Designing a nanobody against a Toprim domain-containing protein from Bacteroidales

Target sequence: MSFKGCIAPKAVTTIKRGADRLQIFEGFMDFLSWQTLNPSSTCDAIVLNSLALLPRIKEQIAGYREVESFLDNDDAGHKSFAVLKQMLPQIVDGAVRYREHKDLNEWLVAQSQLKCKQPLLPTTKRGIRR

Starting nanobody, numbered sequentially rather than by an antibody scheme: QVQLQESGGGLVQPGGSLRLSCAASGRILSGNPGSWFRQAPGKEREFVATALPRGNRTFYADSVQGRFTVSRDNAKNTVYLQMNSLKPEDTAVYYCAILAPNPSGKPVFYWGQGTQVTVSS

Backbone model:
């Protein structure tokens, strides 16, 4: 069982905004980073929290005009995308955007660091890892 | 040193309202998403709402849409959660979370200690 702050299996989170396009994220960090760096995004979203929950979203994703997934670039993510592709043959593989990175969040951080950018924290503070 | 402190929890009757606050140290909220999660006994921590740093953009879990309102005051480095029409199933410890870079530049969640909300007759 995963120990990322959870004793019991996680549930899928659905975020509805009335859109006909859907984005599927593996975790909330990916979702929040994407929304922060893409302020014009208007899609509905699903945050899986666990790839084992993929079967639960089959009926939900079928109702969208366009679905794009942002899974990790590892063996589990690739196998899971294959499962999604069987559920919805027209699904777009968003992971092609970050083939050189472990996940969407790592890619978004790299994109942010390549620009002459505004600080993510205007006043530098030391972060605390638990 | 990043510190988040939630307040405003308590015992309330069904149909009632509570307003949670999350005061963050320094300016960590500026430029970064401020979010609320909750965890009921024996259940996994689940997303509740987020207020993005720009554009007045907010996102809600389907279970709270229309009843809860998340907001932020960047000048006070504070995130709020207005909870209306509360139900017993909203009973949980509510956690504030801010997604921000650590000193190495890697985005991580910074978590508060949590505040208990109990909805009961």
């Amino acid at each position: 069982m995963s120990f990322k702050g959870c004793i019991a299996p996680k549930a899928v989170t659905t975020i509805k905004r009335g859109a006909d396009r859907l984005q599927i994220f593996e975790g909330f960090m990916d979702f929040l980073s994407w929304q922060t760096l893409n302020p014009s995004s208007t899609c509905d979203a699903i945050v899986l929290n666990s790839l084992a929950l993929l079967p639960r979203i089959k009926e939900q994703i079928a109702g969208y005009r366009e679905v794009e997934s942002f899974l990790d670039n590892d063996d589990a993510g690739h196998k899971s995308f294959a499962v999604l592709k069987q559920m919805l043959p027209q699904i777009v593989d968003g992971a092609v955007r970050y083939r050189e990175h472990k996940d969407l969040n790592e890619w978004l951080v790299a994109q942010s660091q390549l620009k002459c950018k505004q600080p993510l924290l205007p006043t530098t503070k030391r972060g605390i890892r638990r | 040193q990043v510190q988040l402190q939630e307040s405003g929890g308590g015992l309330v009757q069904p149909g009632g309202s509570l307003r949670l606050s999350c005061a963050a140290s320094g300016r960590i909220l500026s430029g970064n998403p401020g979010s609320w999660f909750r965890q009921a006994p024996g259940k996994e921590r689940e997303f509740v709402a987020t207020a993005l740093p720009r554009g007045n953009r907010t996102f809600y879990a389907d279970s709270v849409q229309g009843r809860f309102t998340v907001s932020r005051d960047n000048a006070k480095n504070t995130v709020y959660l207005q909870m209306n029409s509360l139900k017993p199933e909203d009973t949980a410890v509510y956690y504030c979370a801010i997604l921000a870079p650590n000193p190495s530049g890697k985005p991580v969640f910074y978590w508060g200690q949590g505040t208990q909300v109990t909805v009961s007759s």

All structures and binding effects here are computed predictions, with no experimental measurement behind them.

1. What happens when the binder takes S30V+L99S, in CDR1 and CDR3? The modelled interaction gets weaker, and the starting design remains the current lead. Binder Leu99 rests against Met29 and Leu32 on a target helix, whereas serine hydrogen-bonds to the target's Thr36 in a different pose. That bond may be poor compensation for lost hydrophobic contact. Position 30 makes no lasting contact either way.

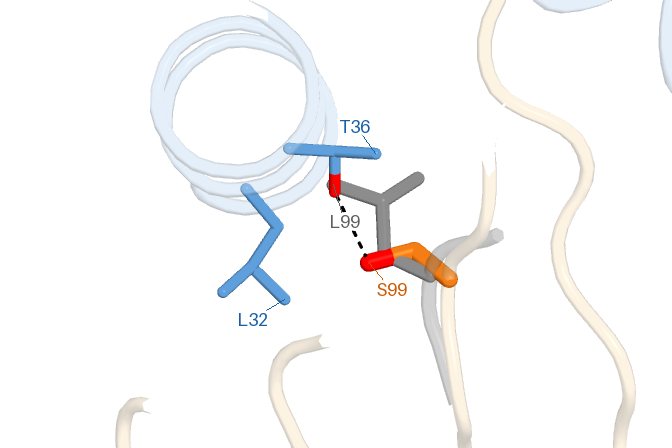
L99S near target Leu32 and Thr36, with the old binder laid onto the new pose, the old side chain gray, the new one orange and target residues blue. Only one of the repeated predictions is pictured each time, with dashes for its possible hydrogen bonds; a bond that most other predictions lack is treated as absent in the text.

2. How does the binder fare with L52M+F109M, in CDR2 and CDR3? It scores above the start and becomes the current lead. As the pose shifts, Met52 keeps leucine's contact with target Gln35 and adds Thr36. Met109 touches only the target's Leu32, where phenylalanine also reached Phe28 and Met29. Flexible methionines may settle more easily against this helix, but neither swap can be credited alone.

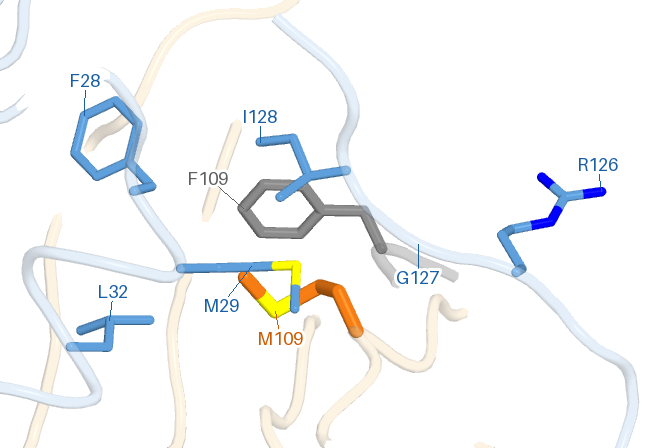
F109M with target Phe28, Met29 and Leu32.

3. What does G55R+N56G+P107L do to CDR2 and CDR3? It is computed to be unfavorable and is dropped. Binder Arg55 gains contact with target Pro39 and a hydrogen bond to Ser40, Leu107 meets target Val109 as proline did, and position 56 stays unengaged. The pose moves and framework Lys43 loses target Ala8, but the contacts do not clearly explain the decline.

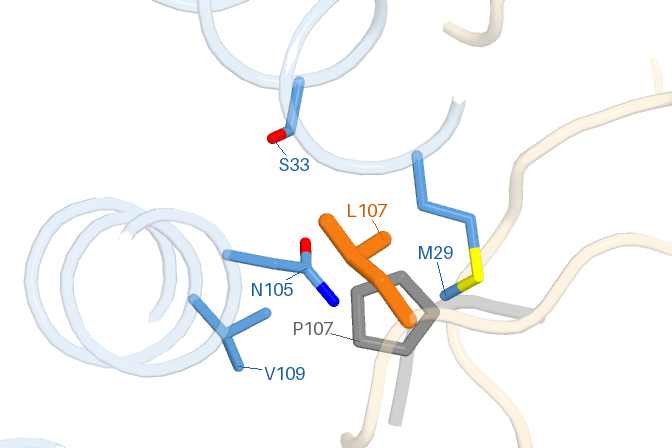
P107L with target Met29, Ser33, Asn105 and Val109.

4. And if the binder's two methionines are replaced, with M52L+M109Y? The variant scores far below the current lead. No reliable pose emerges to compare with the methionines' contacts on target Leu32, Gln35 and Thr36. This sequence differs from the start only by the hydroxyl of Tyr109, suggesting that a polar group on that ring suits the target's hydrophobic patch poorly.

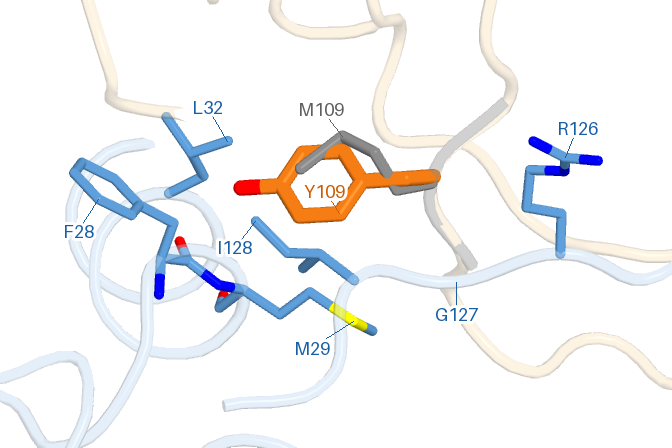
M109Y with target Phe28, Met29 and Leu32, the variant laid onto the earlier design's pose.

5. Where does M52Y+L99S+V108D, spanning CDR2 and CDR3, take the design? It is predicted to be strongly deleterious, and the binder cannot be placed with confidence. The swaps put a bulky ring where the lead touches target Gln35 and Thr36, remove leucine from target Met29 and Leu32, and introduce a charge where valine grazed Met29. Any of these could be responsible.

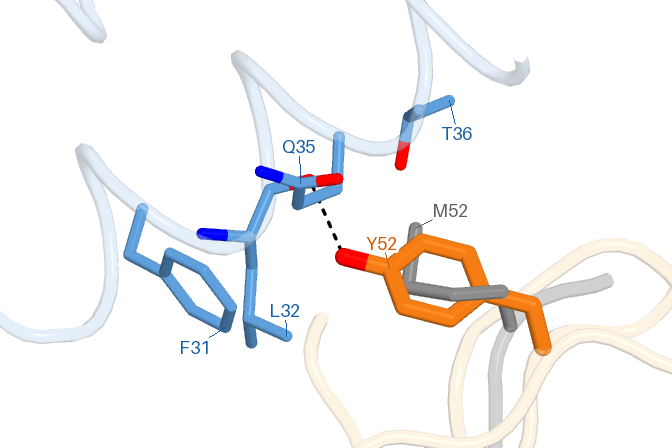
M52Y with target Phe31, Leu32, Gln35 and Thr36.

6. What comes of R57W+P103I+Y110L, one swap in CDR2 and two in CDR3? The modelled interaction gets much weaker. Binder Arg57 hydrogen-bonds to the target's Gln35 side chain and to the backbone of Gln35, Pro39 and Ser41. Tryptophan, with just one side-chain donor, keeps only the Pro39 bond and leans on target Arg17. The shifted framework also loses contacts with target Thr14 and Ile15. Positions 103 and 110 have no steady partners, making arginine's loss the likeliest cause.

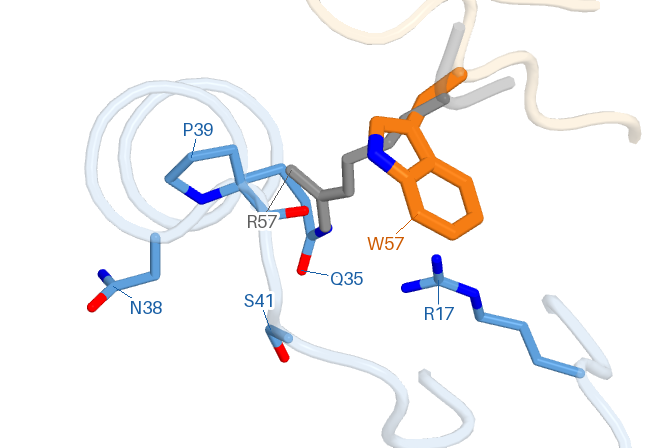
R57W with target Arg17, Gln35, Asn38, Pro39 and Ser41.

7. How does F59V+P103Y, in CDR2 and CDR3, compare with the current lead? It scores below it. Binder Phe59 spans target Ile15, Arg17, Phe31 and Gln35, while the shorter valine reaches only Ile15 and Phe31. Tyr103 finds target Leu121 and Pro122, but framework contacts with target Ala8 and Thr14 are lost as the pose moves. Valine probably leaves this site underfilled.

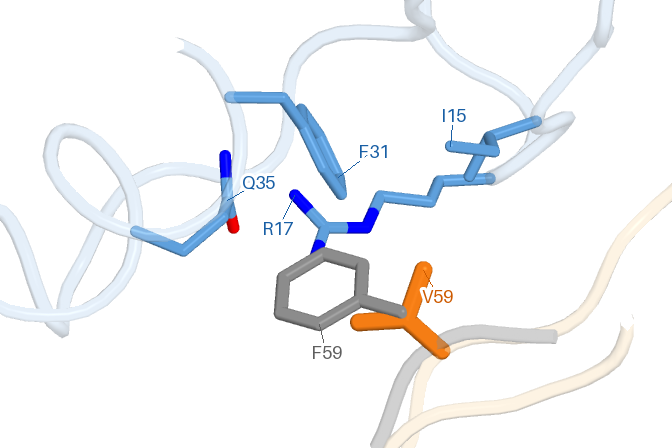
F59V with target Ile15, Arg17, Phe31 and Gln35.

8. What about F59L+Y110Q, in the same two loops? The pair is predicted to be neutral and is not kept. Despite a shift in pose, binder Leu59 retains all of phenylalanine's partners, and position 110 remains free of steady contact. A hydrophobic side chain of suitable shape seems sufficient at 59, even without a ring.

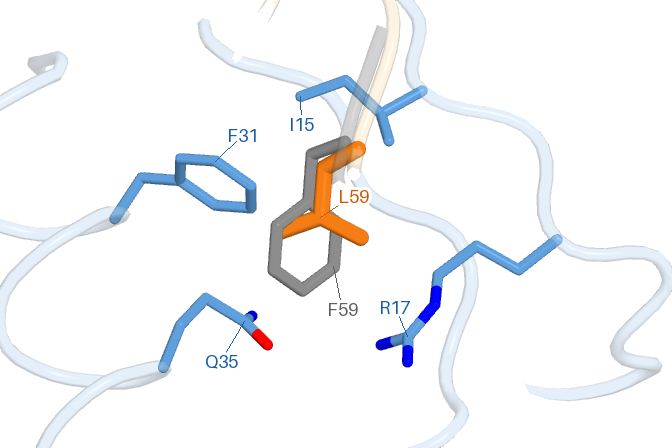
F59L with target Ile15, Arg17, Phe31 and Gln35.

9. What follows from R57L+P103V, again in CDR2 and CDR3? The change is computed to be unfavorable. Leucine's side chain cannot form arginine's hydrogen bonds and only brushes target Arg17 and Pro39. Framework Asp62 also stops resting against target Thr14, while position 103 has no regular partner. The target loop around Pro39 appears to need hydrogen-bond donors.

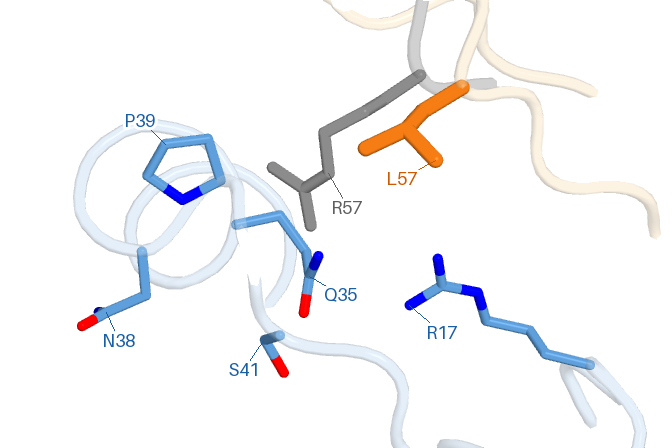
R57L with target Arg17, Gln35, Asn38, Pro39 and Ser41.

10. How does the design respond to I28T+R57K, in CDR1 and CDR2? Predicted binding weakens. Binder Lys57 still bonds to the target's Gln35 side chain and the backbone of Pro39 and Ser41, but loses the Gln35 backbone bond and lies close to the similarly charged target Arg17. Binder position 28 stays off the interface. Arginine's broad guanidinium group probably offers a geometry that positive charge alone cannot replace.

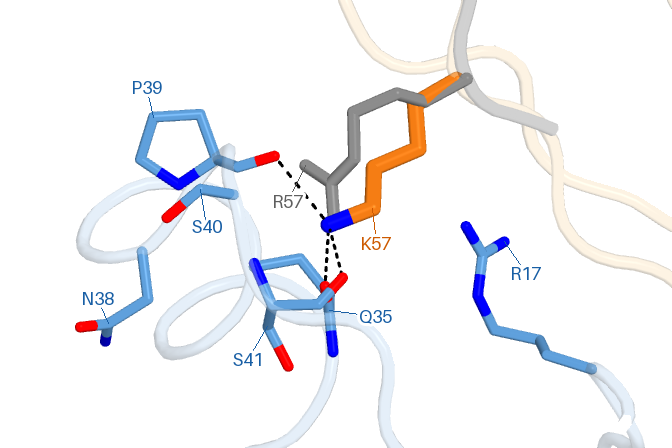
R57K with target Arg17, Gln35, Pro39, Ser40 and Ser41.

11. What is the effect of L99V+P107R, both in CDR3? The variant scores about level with the current lead, which stays. Binder Val99 preserves the contacts with target Met29 and Leu32. Where proline touched only target Val109, Arg107 adds Asn105 and Leu108 and hydrogen-bonds to Ser33 and Asn105. Binder Met109 gains target Phe28 while Met52 loses Thr36. The cost of taking arginine out of water may offset its new bonds.

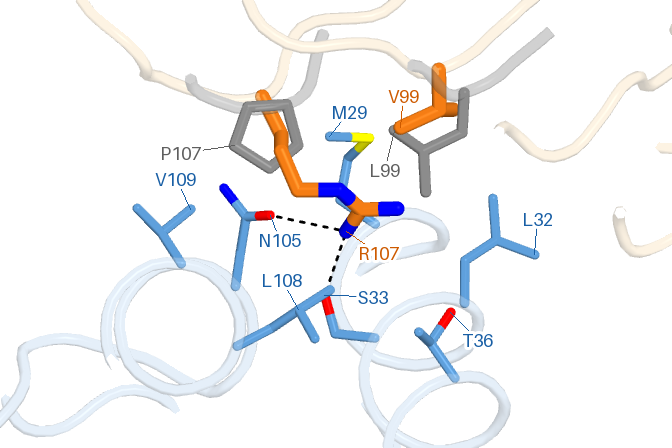
P107R+L99V with target Met29, Leu32, Ser33, Asn105, Leu108 and Val109.

12. What does another CDR3 pair, P107Y+Y110T, bring? The modelled interaction gets stronger, and this becomes the current lead. Binder Tyr107 lies along target Leu108, Val109 and Ser112, and its backbone hydrogen-bonds to Asn105, using an amide hydrogen that proline lacks. That plausibly outweighs the loss of binder Met52's contact with target Thr36 and Arg57's bond to Ser41. Thr110 makes no steady contact, though an indirect effect remains possible.

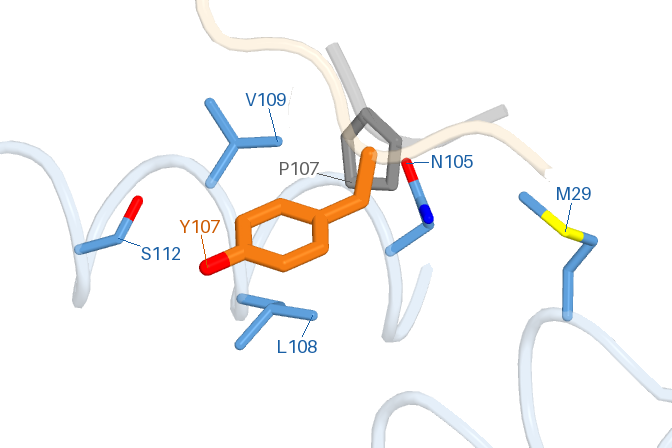
P107Y with target Met29, Asn105, Leu108, Val109 and Ser112.

13. Which way does S35D+S104L, in CDR1 and CDR3, move the prediction? It is computed to be unfavorable. Binder Ser35 only skims target Leu32, whereas aspartate presses against it, and position 104 is unengaged before and after. Holding a carboxylate against a hydrocarbon side chain is costly and may explain the result.

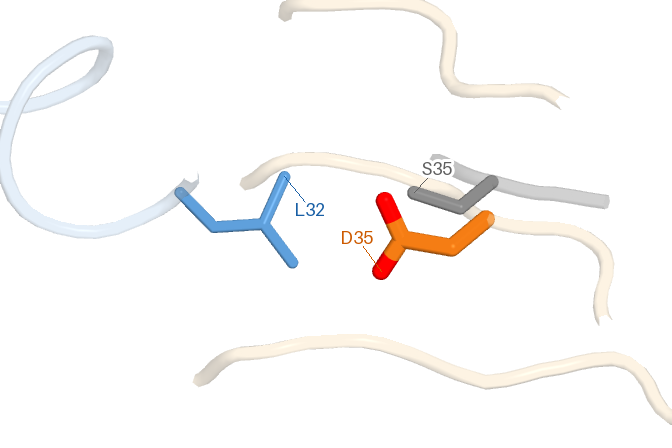
S35D with target Leu32.

14. What happens with F59M+G105Y, in CDR2 and CDR3? The design scores far below the current lead. Binder Met59 keeps target Phe31 and Gln35 but lets go of Ile15 and Arg17, and neighboring Thr58 loses its backbone bond to Arg17 as the pose shifts. Tyr105 lacks even glycine's faint contact with target Val109. Poorer filling at 59 and a less flexible CDR3 could both contribute.

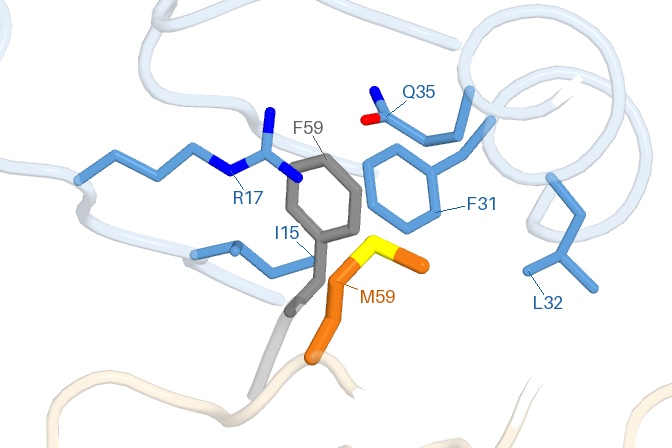
F59M with target Ile15, Arg17, Phe31, Leu32 and Gln35.

15. How does T50W+Y107N, also in CDR2 and CDR3, turn out? It is predicted to be severely deleterious, with no dependable pose. Binder Thr50 sits against target Leu32, where tryptophan may not fit, and asparagine offers less surface than tyrosine for target Leu108 and Val109. The two effects cannot be separated.

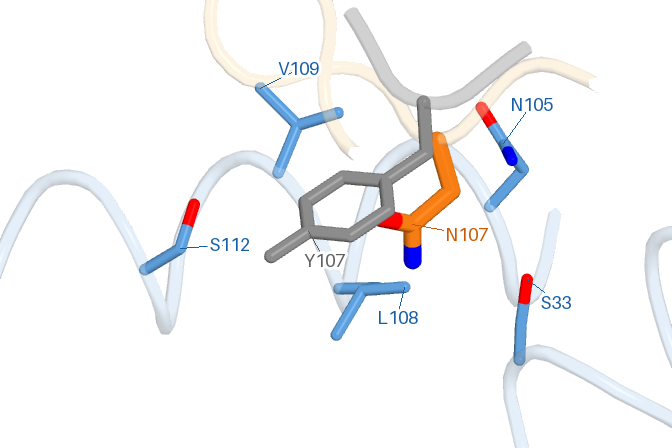
Y107N with target Ser33, Asn105, Leu108, Val109 and Ser112, the variant laid onto the earlier design's pose.

16. What does G55R+L99A+Y107L do across these two loops? It is predicted to be beneficial and becomes the current lead. Binder Arg55 adds a hydrogen bond to target Ser40, and Leu107 keeps the Asn105 backbone bond and Leu108 contact, while Ala99 only grazes target Met29 and Leu32. Binder Pro33 now meets Leu32 as Thr50 and Met109 leave it, Lys106 reaches target Asn105, and Arg57 regains Ser41. Arg55 and Leu107 also appeared in the unfavorable round 3, so their value probably depends on the surrounding residues.

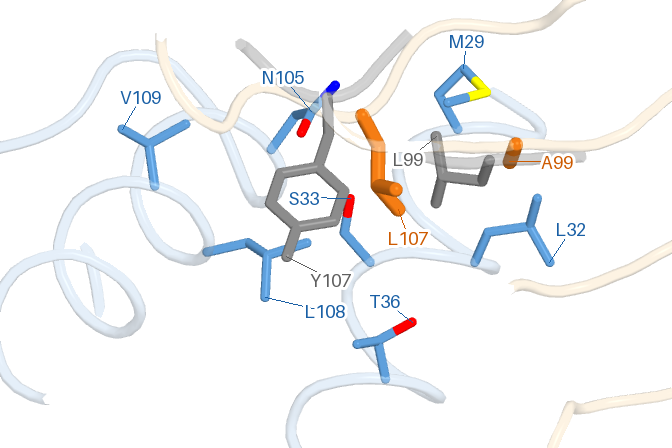
Y107L+L99A with target Met29, Leu32, Ser33, Asn105, Leu108 and Val109.

17. What results from P33Q+F59Y, in CDR1 and CDR2? The modelled interaction becomes far weaker. Binder Gln33 touches target Leu32 as proline did, and Tyr59 keeps phenylalanine's partners while adding a hydrogen bond to target Gln35. Binder Thr58 loses its backbone bond to target Arg17, but the contacts hardly account for so large a drop. A crowded hydroxyl or a loosened CDR1 might contribute.

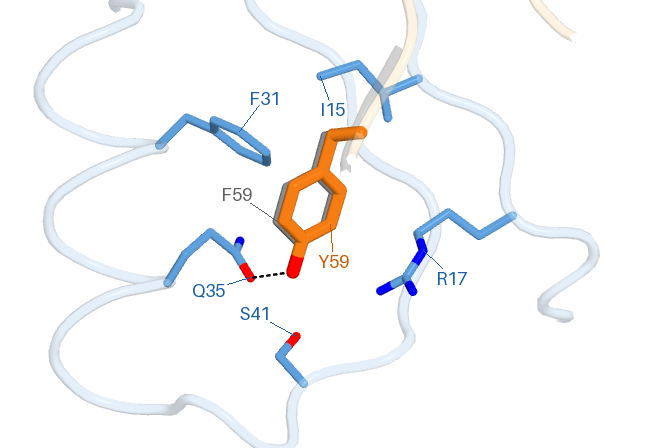
F59Y with target Ile15, Arg17, Phe31, Gln35 and Ser41.

18. And what of R54T+L107P, in CDR2 and CDR3? It scores below the current lead and is discarded. Binder Pro107 touches target Met29 and Leu120 but gives up Leu108 and the Asn105 backbone bond, while adjacent Lys106 loses target Asn105 and Val109. Position 54 has no steady partner either way. As in round 12, a free backbone amide at 107 appears useful.

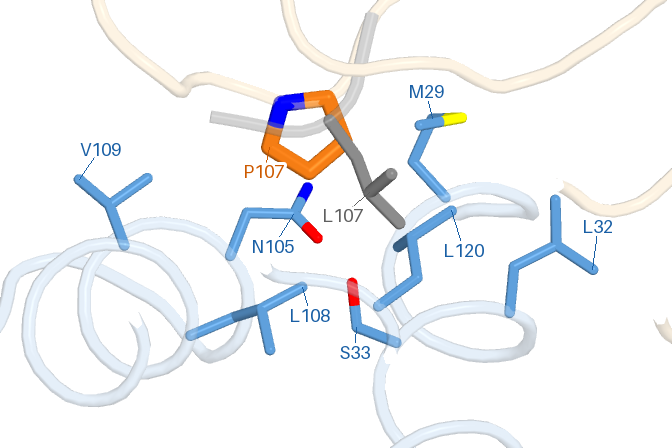
L107P with target Met29, Asn105, Leu108, Val109 and Leu120.

The best design is the one from round 16, carrying L52M+G55R+L99A+P107L+F109M+Y110T relative to the start. It scores far above the starting nanobody, and its interface is predicted with confidence.

Final sequence: QVQLQESGGGLVQPGGSLRLSCAASGRILSGNPGSWFRQAPGKEREFVATAMPRRNRTFYADSVQGRFTVSRDNAKNTVYLQMNSLKPEDTAVYYCAIAAPNPSGKLVMTWGQGTQVTVSS

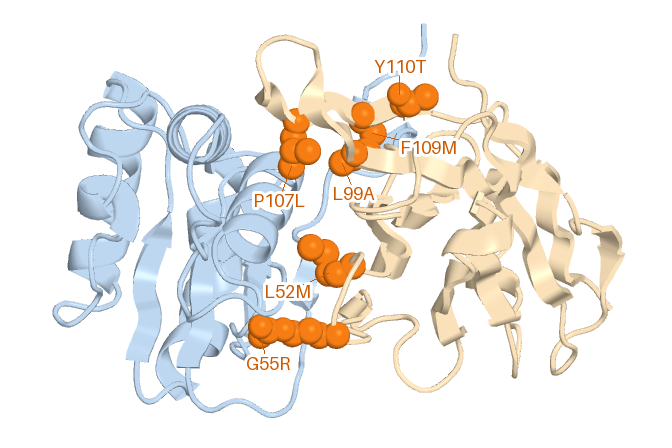
The whole final complex, with the target pale blue, the binder pale orange and side chains that differ from the start as orange spheres.

For this target, the predictions favor nonpolar cover over the helix bearing Phe28, Met29 and Leu32, supplied by binder Pro33, Phe37, Phe47 and Met109, with Met52 against target Gln35. Binder position 99 can be leucine, valine or alanine. At 59 they favor phenylalanine or leucine, spanning target Ile15, Arg17, Phe31 and Gln35.

Around this core, they favor arginine at binder 57 to bond with target Gln35 and the Pro39 loop, and, in the final context, Arg55 beside target Ser40. Binder 107 does best as leucine or tyrosine, lying against target Leu108 with its backbone bonded to Asn105. The framework contributes too: binder Asp62, never swapped, bonds to the backbone of target Thr14 and forms a salt bridge with Lys16.

The predictions disfavor designs that replace binder Arg57, put valine, methionine or tyrosine at 59, or restore proline at 107. They also disfavor those with Asp35, Trp50, Ser99 or Tyr109 facing the hydrophobic helix. Because swaps came in groups, these preferences are inferences, and added contacts alone do not guarantee stronger predicted binding.